Biochemist: The target is a bacterial toxin YdaT domain-containing protein from Enterobacteriaceae: MQIKHELIRDVVRAWAVEINRENVGRAVSIEYFRMGGGALRLLPADAQNADHVNQQNLFRWLDSDSAQSKAKVRQLLPAILSALPRQLSARLVLANSMEYRALQQARAALDEAADAYVAATVVDLVNHITGSTSASVVLH

The starting design is a 94-residue minibinder: SLKKPIRILEEVVELIEIALDFQNSGMKAVAGFVKDAYDSLRTFINGQIDYYSLFDDPVDKELLQITKMAKAALGNQEAYIAFKKAFLEFRARN

Here is the predicted structure of the unmutated complex.
Amino acid sequence: MQIKHELIRDVVRAWAVEINRENVGRAVSIEYFRMGGGALRLLPADAQNADHVNQQNLFRWLDSDSAQSKAKVRQLLPAILSALPRQLSARLVLANSMEYRALQQARAALDEAADAYVAATVVDLVNHITGSTSASVVLH
Amino acid sequence: SLKKPIRILEEVVELIEIALDFQNSGMKAVAGFVKDAYDSLRTFINGQIDYYSLFDDPVDKELLQITKMAKAALGNQEAYIAFKKAFLEFRARN
């Protein structure tokens, strides 16, 4: 499942309205390092100037449409989902699952096509063996 | 990583191939179900196009192109051959 960058941006911005950008950056950084960290320019919460650096980088990446910024947000997504309040993280998961349901619906339709194919093939075979014609199969 | 996009495209390739096989059978009994499958695939593929259109990274641009080829492949055997070839080449490099 893939979550749209614009949706991640909008949800995290809504969260920042509630608790401010520095607190969002701190919460995401805590989860990022708890999960093992990586190459992103984030600081542990106890580092000097961490709150400023973390919010500056996080919101720069969220607010940018560049492929590099989108890739960084994609790397952060597990930490973002873990840090988000459940109601907000659920918006990201539910929006993504609606698209996935369309793929599952396509598979279900082809399963029905397979059933219809088999049924029609059996009817054709029976008609061939018995010599039945359309007129002789007029039943309700 | 590219494991998830590759798994998604593998499923799309499989579903389009199955739909084309039923379509090519010419059997009226399956036509409505095949249409429903194409409608659902189109909805999914349009969502994937919208998603990849948000990114400028070369890999995401390539995935966008392949996904657009998948859309063209719905109900079109020649377009499916081109789509599947582009996907298999992408997978082999990644």
């Amino acid at each position: 499942m893939q979550i749209k960058h614009e949706l991640i941006r909008d949800v995290v911005r809504a969260w920042a309205v509630e608790i401010n950008r520095e607190n969002v950056g701190r919460a995401v950084s805590i989860e990022y390092f708890r999960m093992g960290g990586g190459a992103l320019r984030l600081l542990p919460a106890d580092a000097q100037n961490a709150d400023h650096v973390n919010q500056q980088n996080l919101f720069r990446w969220l607010d940018s449409d560049s492929a590099q910024s989108k890739a960084k947000v994609r790397q952060l997504l597990p930490a973002i989902l873990s840090a988000l309040p459940r109601q907000l993280s659920a918006r990201l998961v539910l929006a993504n699952s609606m698209e996935y349901r369309a793929l599952q619906q396509a598979r279900a339709a082809l399963d029905e096509a397979a059933d219809a194919y088999v049924a029609a093939t059996v009817v054709d075979l029976v008609n061939h063996i018995t010599g039945s014609t359309s007129a002789s199969v007029v039943l309700h | 990583s590219l494991k998830k996009p590759i798994r998604i495209l593998e499923e799309v390739v499989e579903l389009i191939e199955i739909a084309l096989d039923f379509q090519n059978s010419g059997m009226k009994a399956v036509a409505g179900f095949v249409k429903d499958a194409y409608d659902s695939l189109r909805t999914f593929i349009n969502g994937q196009i919208d998603y990849y259109s948000l990114f400028d990274d070369p890999v995401d641009k390539e995935l966008l192109q392949i996904t657009k080829m998948a859309k063209a492949a719905l109900g079109n055997q020649e377009a499916y051959i081109a789509f599947k070839k582009a996907f298999l080449e992408f997978r082999a490099r990644n």

Where do they meet?

Structural biologist: Along a target helix rich in alanine and leucine. From the binder's first helix, Leu15, Ile18 and Ala19 surround target Leu110, Phe22 reaches target Tyr117, and Glu11 and Glu14 form salt bridges with target Arg107. The binder's second helix lies alongside, contributing Val30, Phe33 and Phe44. All structures and binding effects here are computed predictions, not measurements.

Biochemist: Does the binder swap Thr43Ile weaken the interaction?

Structural biologist: No, the predicted interaction is essentially unaffected. This second-helix position touches target Ala102 with either side chain, so losing the hydroxyl seems to matter little. The starting design remains the parent sequence, the best so far, on which each mutant is built.

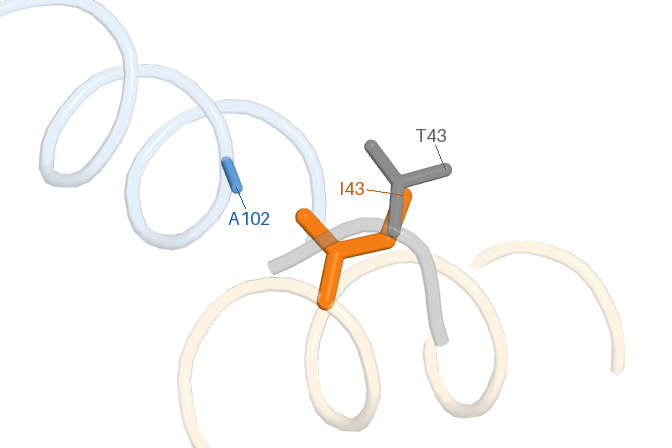
Thr43Ile beside target Ala102, with the old side chain gray, the new one orange and the target blue. Dashes in these pictures mark polar contacts in a single prediction; only those that persist from model to model count as bonds in the text.

Biochemist: What's your verdict on Met27Gln with Thr43Ile: help, hindrance or neither?

Structural biologist: A predicted help, and both enter the parent sequence. In the binder's loop, Gln27 lies against target Tyr117 and Ala120 as methionine does, while Ile43 still meets target Ala102. Since Thr43Ile alone is neutral, the gain probably comes from glutamine or the pairing, though the contacts don't show why.

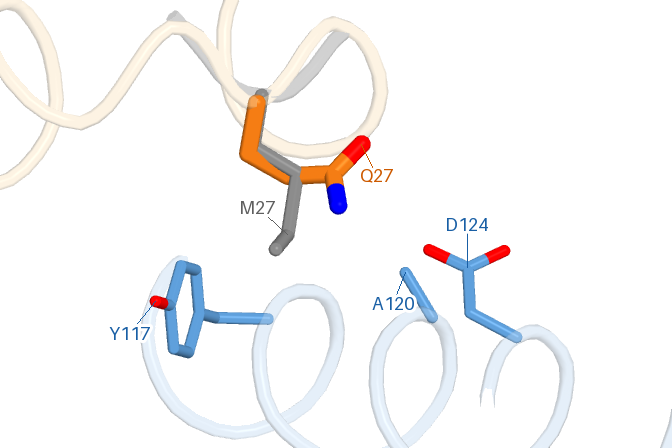
Met27Gln near target Tyr117, Ala120 and Asp124, with the old binder laid onto the new pose.

Biochemist: Does Val30Ile with Phe55Trp help or hurt?

Structural biologist: It hurts predicted binding. On the second helix, Ile30 keeps valine's contacts with target Ala113, Ala116 and Tyr117, and loop position 55 has no stable contact either way. Both swaps add bulk, but neither can be singled out.

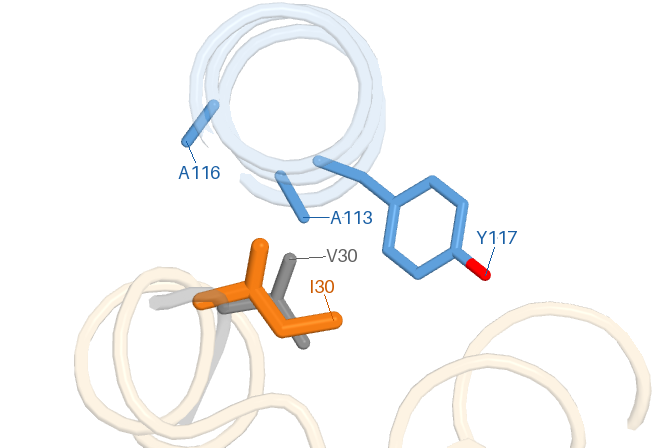
Val30Ile near target Ala113, Ala116 and Tyr117, with the old binder laid onto the new pose.

Biochemist: Any binding benefit from Tyr51Phe with Asp60Ser?

Structural biologist: None, the pair is a predicted liability. The second helix loses a hydroxyl and the third a charge, but neither position steadily touches the target before or after, so the contacts leave this unexplained.

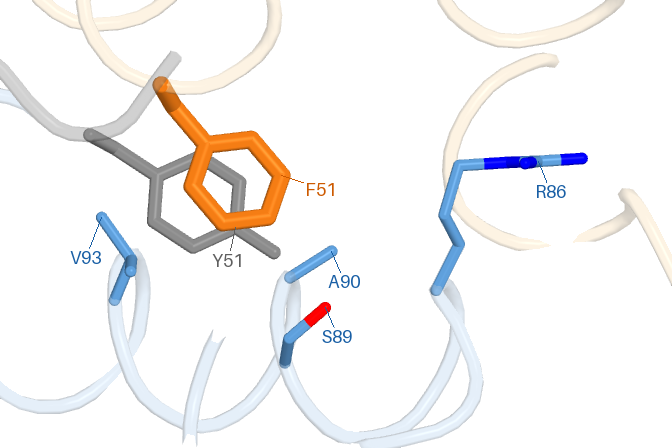
Tyr51Phe with target Arg86, Ser89, Ala90 and Val93.

Biochemist: Is binding lost with Ala19Leu?

Structural biologist: Yes, predicted binding declines sharply. Leu19 still meets target Leu110, but binder Ala37 slips from that residue to target Ala109, and binder Leu15 loses target Leu103. I infer that this first-helix position has little room, and leucine pushes the surrounding surfaces out of register.

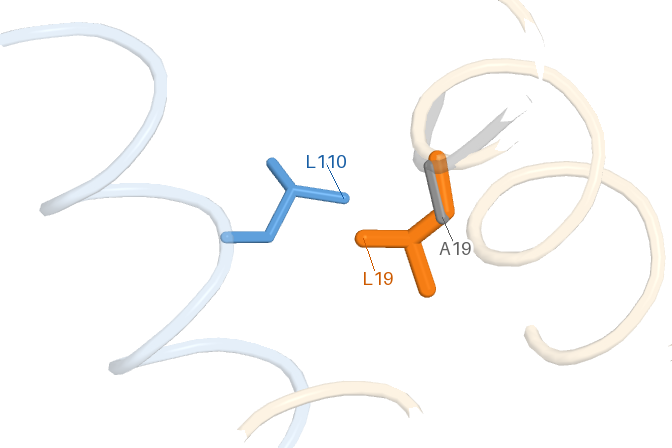
Ala19Leu beside target Leu110, with the old binder laid onto the new pose.

Biochemist: Is Leu15Phe with Phe22Glu a neutral change?

Structural biologist: No, it's predicted to be highly detrimental. In the parent sequence, Leu15 nestles among target Leu103, Arg107 and Leu110, while Phe22 covers target Ala113, Ala114 and Tyr117. The mutant cannot be placed reliably. Crowding at 15 or a charge on a nonpolar patch at 22 could each be responsible.

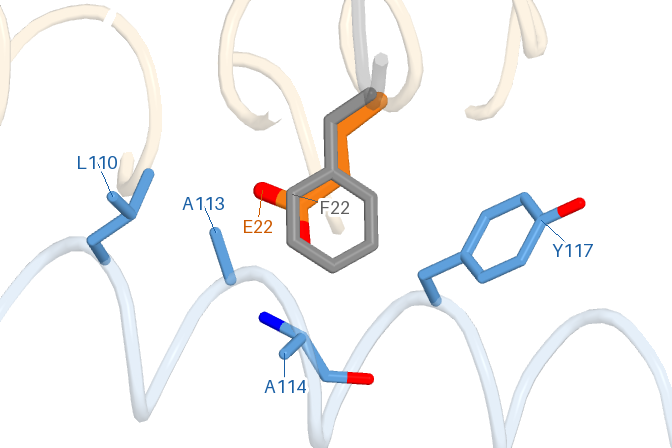
Phe22Glu with target Leu110, Ala113, Ala114 and Tyr117.

Biochemist: Does Phe22Trp weaken the interaction?

Structural biologist: Yes, it weakens the modelled interaction. Tryptophan keeps phenylalanine's partners, and binder Glu11 gains packing against target Arg107, but binder Gln27 loses target Ala120 and binder Val30 loses target Ala116. The larger ring may prop its neighbours away from the target.

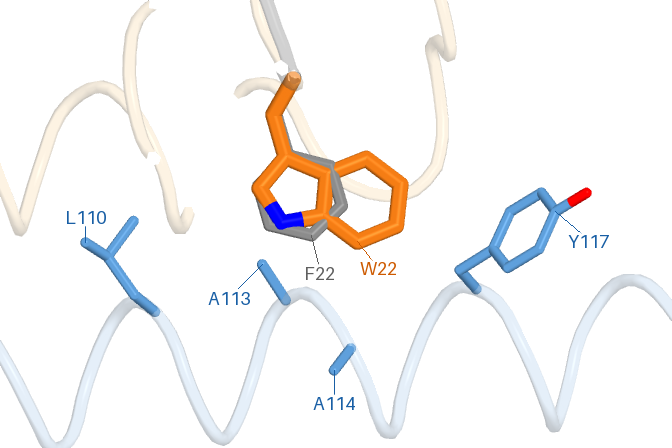
Phe22Trp near target Leu110, Ala113, Ala114 and Tyr117, with the old binder laid onto the new pose.

Biochemist: Is Glu11Ala a help, a hindrance or neither?

Structural biologist: A predicted hindrance. From the first helix, Glu11 rests against target Leu103 and pairs with target Arg107. Alanine does neither, and the binder shifts position. Glutamate's reach and negative charge probably help anchor it.

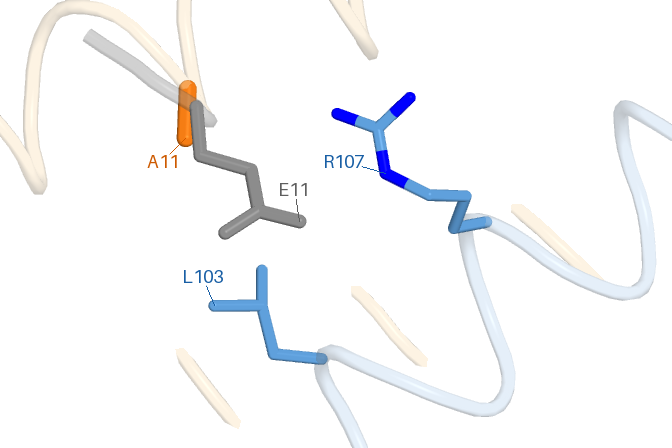
Glu11Ala beside target Leu103 and Arg107.

Biochemist: Does Gln48Leu with Asp60Gln help or hurt?

Structural biologist: It hurts, by prediction. Gln48, on the second helix, only grazes target Glu99, and leucine finds no lasting partner. Position 60 has no stable contact with either side chain. The binder settles differently, but the contacts don't reveal which swap is responsible.

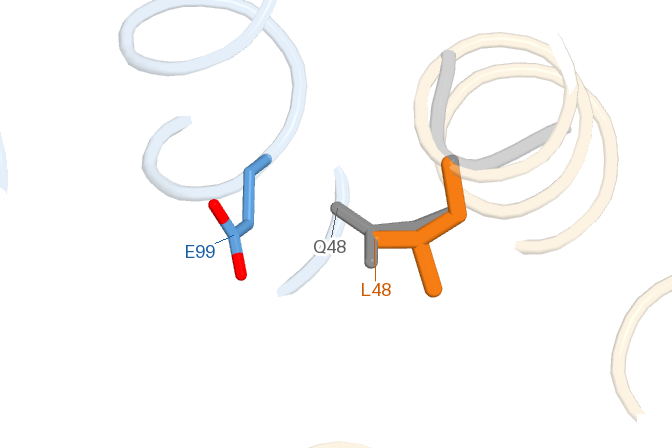
Gln48Leu near target Glu99, with the old binder laid onto the new pose.

Biochemist: Any binding benefit from Leu15His with Ala19Tyr?

Structural biologist: None, it's a severe predicted liability. Leu15 and Ala19 both adjoin target Leu110, whereas this mutant has no dependable bound arrangement. Histidine brings polarity into a greasy patch, and tyrosine adds bulk where even leucine seems too large. Either might spoil the fit.

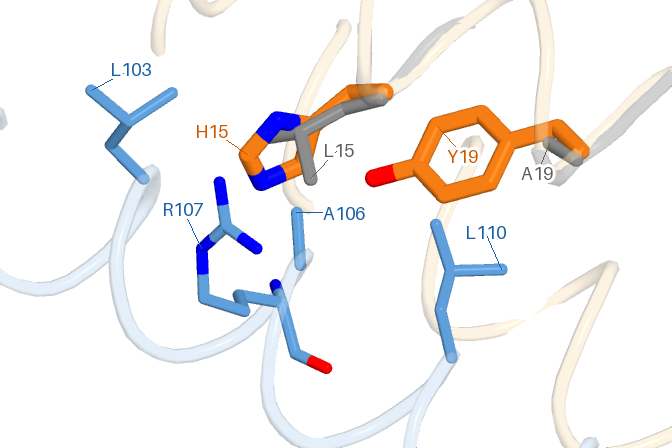
Leu15His and Ala19Tyr near target Leu103, Ala106, Arg107 and Leu110, with the mutant laid onto the earlier design's pose.

Biochemist: Is binding lost with Leu54Glu and Phe55Tyr?

Structural biologist: No, there's a large predicted gain, and both join the parent sequence. These positions, where the second helix gives way to a loop, start without stable target contacts. Now Glu54 lies along target Lys70 and forms a salt bridge with it, while Tyr55 settles against target Lys70, Ala71 and Arg74. An acid and a polar aromatic plausibly suit this positively charged patch, though their contributions can't be separated.

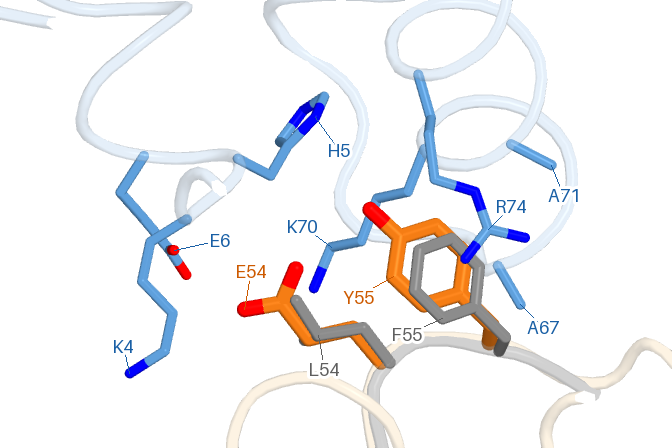
Leu54Glu and Phe55Tyr near target Lys70, Ala71 and Arg74, with the old binder laid onto the new pose.

Biochemist: Is Glu11Trp with Phe33Val neutral for binding?

Structural biologist: No, it's strongly detrimental in the prediction. Trp11 keeps target Leu103 but forfeits the salt bridge to target Arg107. On the second helix, Val33 keeps target Glu112 and Ala113 but no longer reaches Ala116. Farther off, binder Glu54 and Asp57 lose their bridges to target Lys70 and Arg74. Lost charge and shorter reach may both contribute.

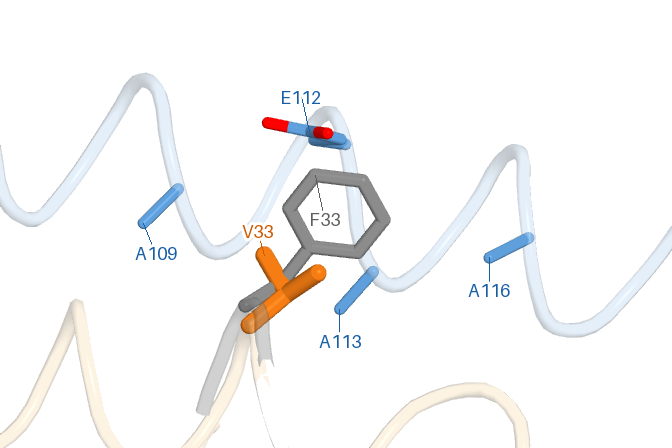
Phe33Val with target Ala109, Glu112, Ala113 and Ala116.

Biochemist: Does Ser40Ala weaken the interaction?

Structural biologist: No, computed binding is about the same. Either side chain sits against target Gln105 and Ala106 from the second helix, suggesting the hydroxyl is dispensable. The parent sequence keeps serine.

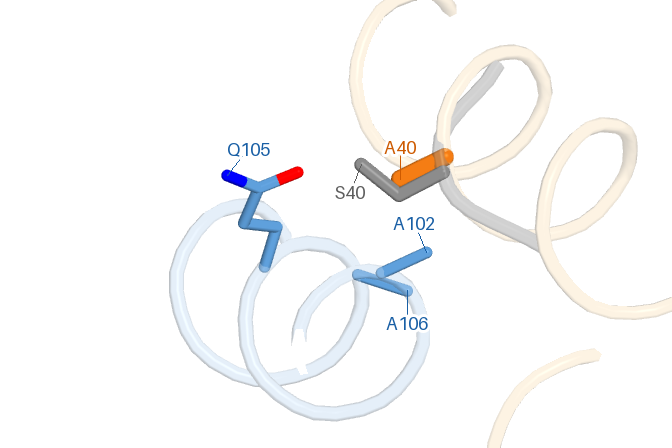
Ser40Ala beside target Ala102, Gln105 and Ala106.

Biochemist: Your verdict on Tyr52Thr: help, hindrance or neither?

Structural biologist: A major predicted hindrance. Tyr52, on the second helix, hydrogen-bonds to target Gln2, which threonine seems too short to reach. Binder Phe44 also loses target Tyr100 and Ala102, and binder Glu54 trades its bridge to target Lys70 for a hydrogen bond to the backbone of target His5. Tyrosine may steady this whole region.

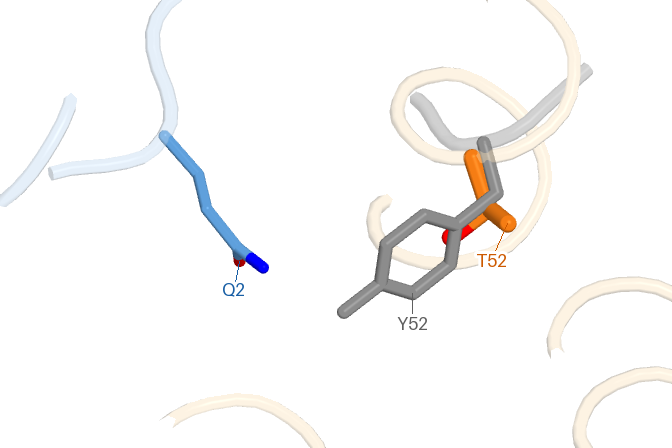
Tyr52Thr beside target Gln2.

Biochemist: Does Asp50Asn with Tyr52Arg help or hurt?

Structural biologist: It hurts modelled binding. On the second helix, Asn50 loses aspartate's faint contact with target Lys4. Arg52 gives up the hydrogen bond to target Gln2 and puts a positive charge near target Arg74. Repulsion is plausible, although Tyr52Thr suggests that losing tyrosine is costly in itself.

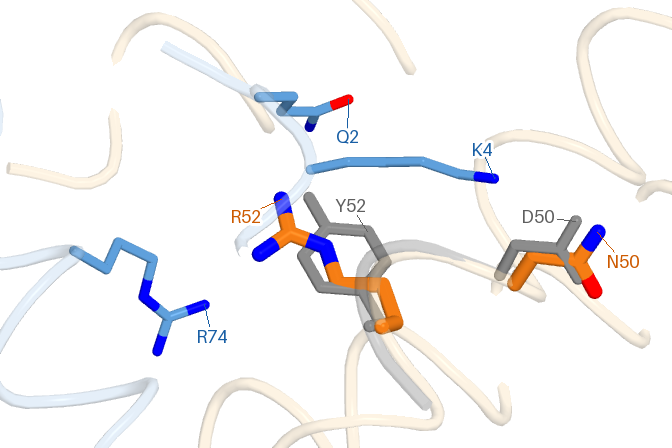
Tyr52Arg and Asp50Asn with target Gln2, Lys4 and Arg74.

Biochemist: Any binding benefit from Lys4Glu in the binder?

Structural biologist: Yes, a predicted benefit, and it enters the parent sequence. The lysine, early in the first helix, leans on target Tyr100. Glutamate instead hydrogen-bonds to the backbone of target Met1. Unlike lysine, its side chain can accept hydrogen bonds, which may suit the start of the target chain.

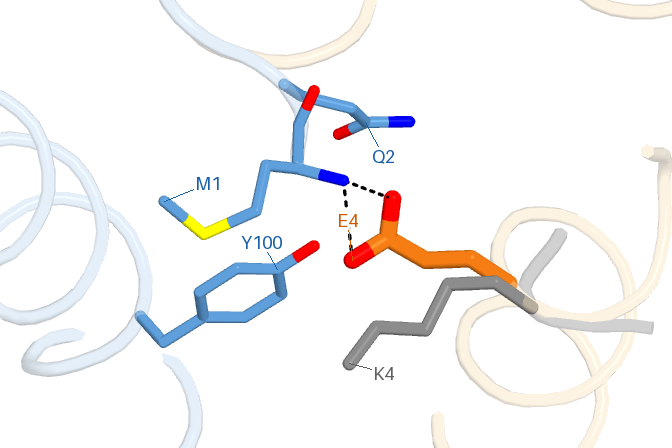
Lys4Glu with target Met1, Gln2 and Tyr100.

Biochemist: Is binding lost with Ile8Phe?

Structural biologist: No, it's predicted to be preserved. Both side chains meet target Tyr100 from the first helix, although binder Phe44 loses target Ala102 in the mutant. The ring seems to offer no net advantage, so isoleucine stays.

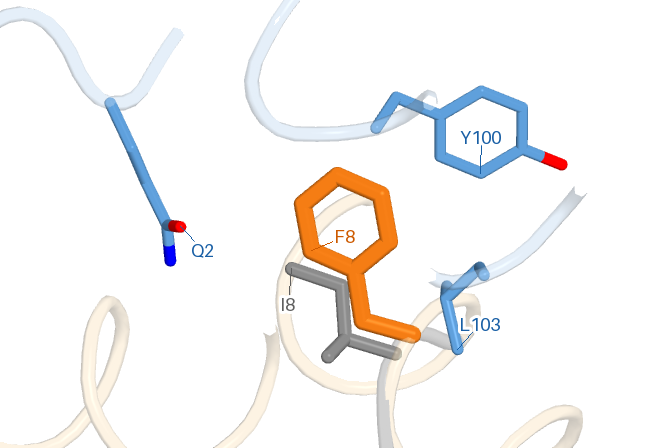
Ile8Phe with target Gln2, Tyr100 and Leu103.

Biochemist: Which design comes out best overall?

Structural biologist: The one carrying Lys4Glu, Met27Gln, Thr43Ile, Leu54Glu and Phe55Tyr. Its interface is confidently modelled, and it is predicted to bind far better than the start: SLKEPIRILEEVVELIEIALDFQNSGQKAVAGFVKDAYDSLRIFINGQIDYYSEYDDPVDKELLQITKMAKAALGNQEAYIAFKKAFLEFRARN

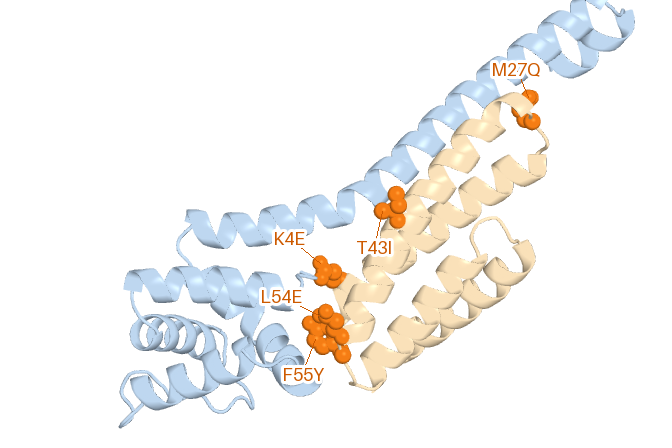
The whole final complex, with the target pale blue, the binder pale orange and side chains that differ from the start as orange spheres.

Biochemist: So what does this target want from a binder?

Structural biologist: The predictions favor a closely fitted nonpolar face along the target helix: binder Leu15, Ile18 and a small Ala19 around target Leu110, with binder Phe22, Val30, Phe33 and Phe44 extending the surface. They also favor acids opposite the target's basic residues, with binder Glu11 and Glu14 at target Arg107, binder Glu54 at target Lys70, and binder Asp57 and Asp60 at target Arg74, where binder Tyr55 also rests. Binder Tyr52 and Glu4 add hydrogen bonds to the start of the target chain, and Gln27 suits the binder's loop near target Tyr117.

Binder positions 8, 40 and 43 tolerate the swaps tried. The predictions argue against extra bulk at 19 or 22, removing the acid at 11 and replacing the tyrosine at 52. Less certainly, since the evidence comes from paired swaps, they discourage polar residues in the nonpolar core and positive charge near target Arg74.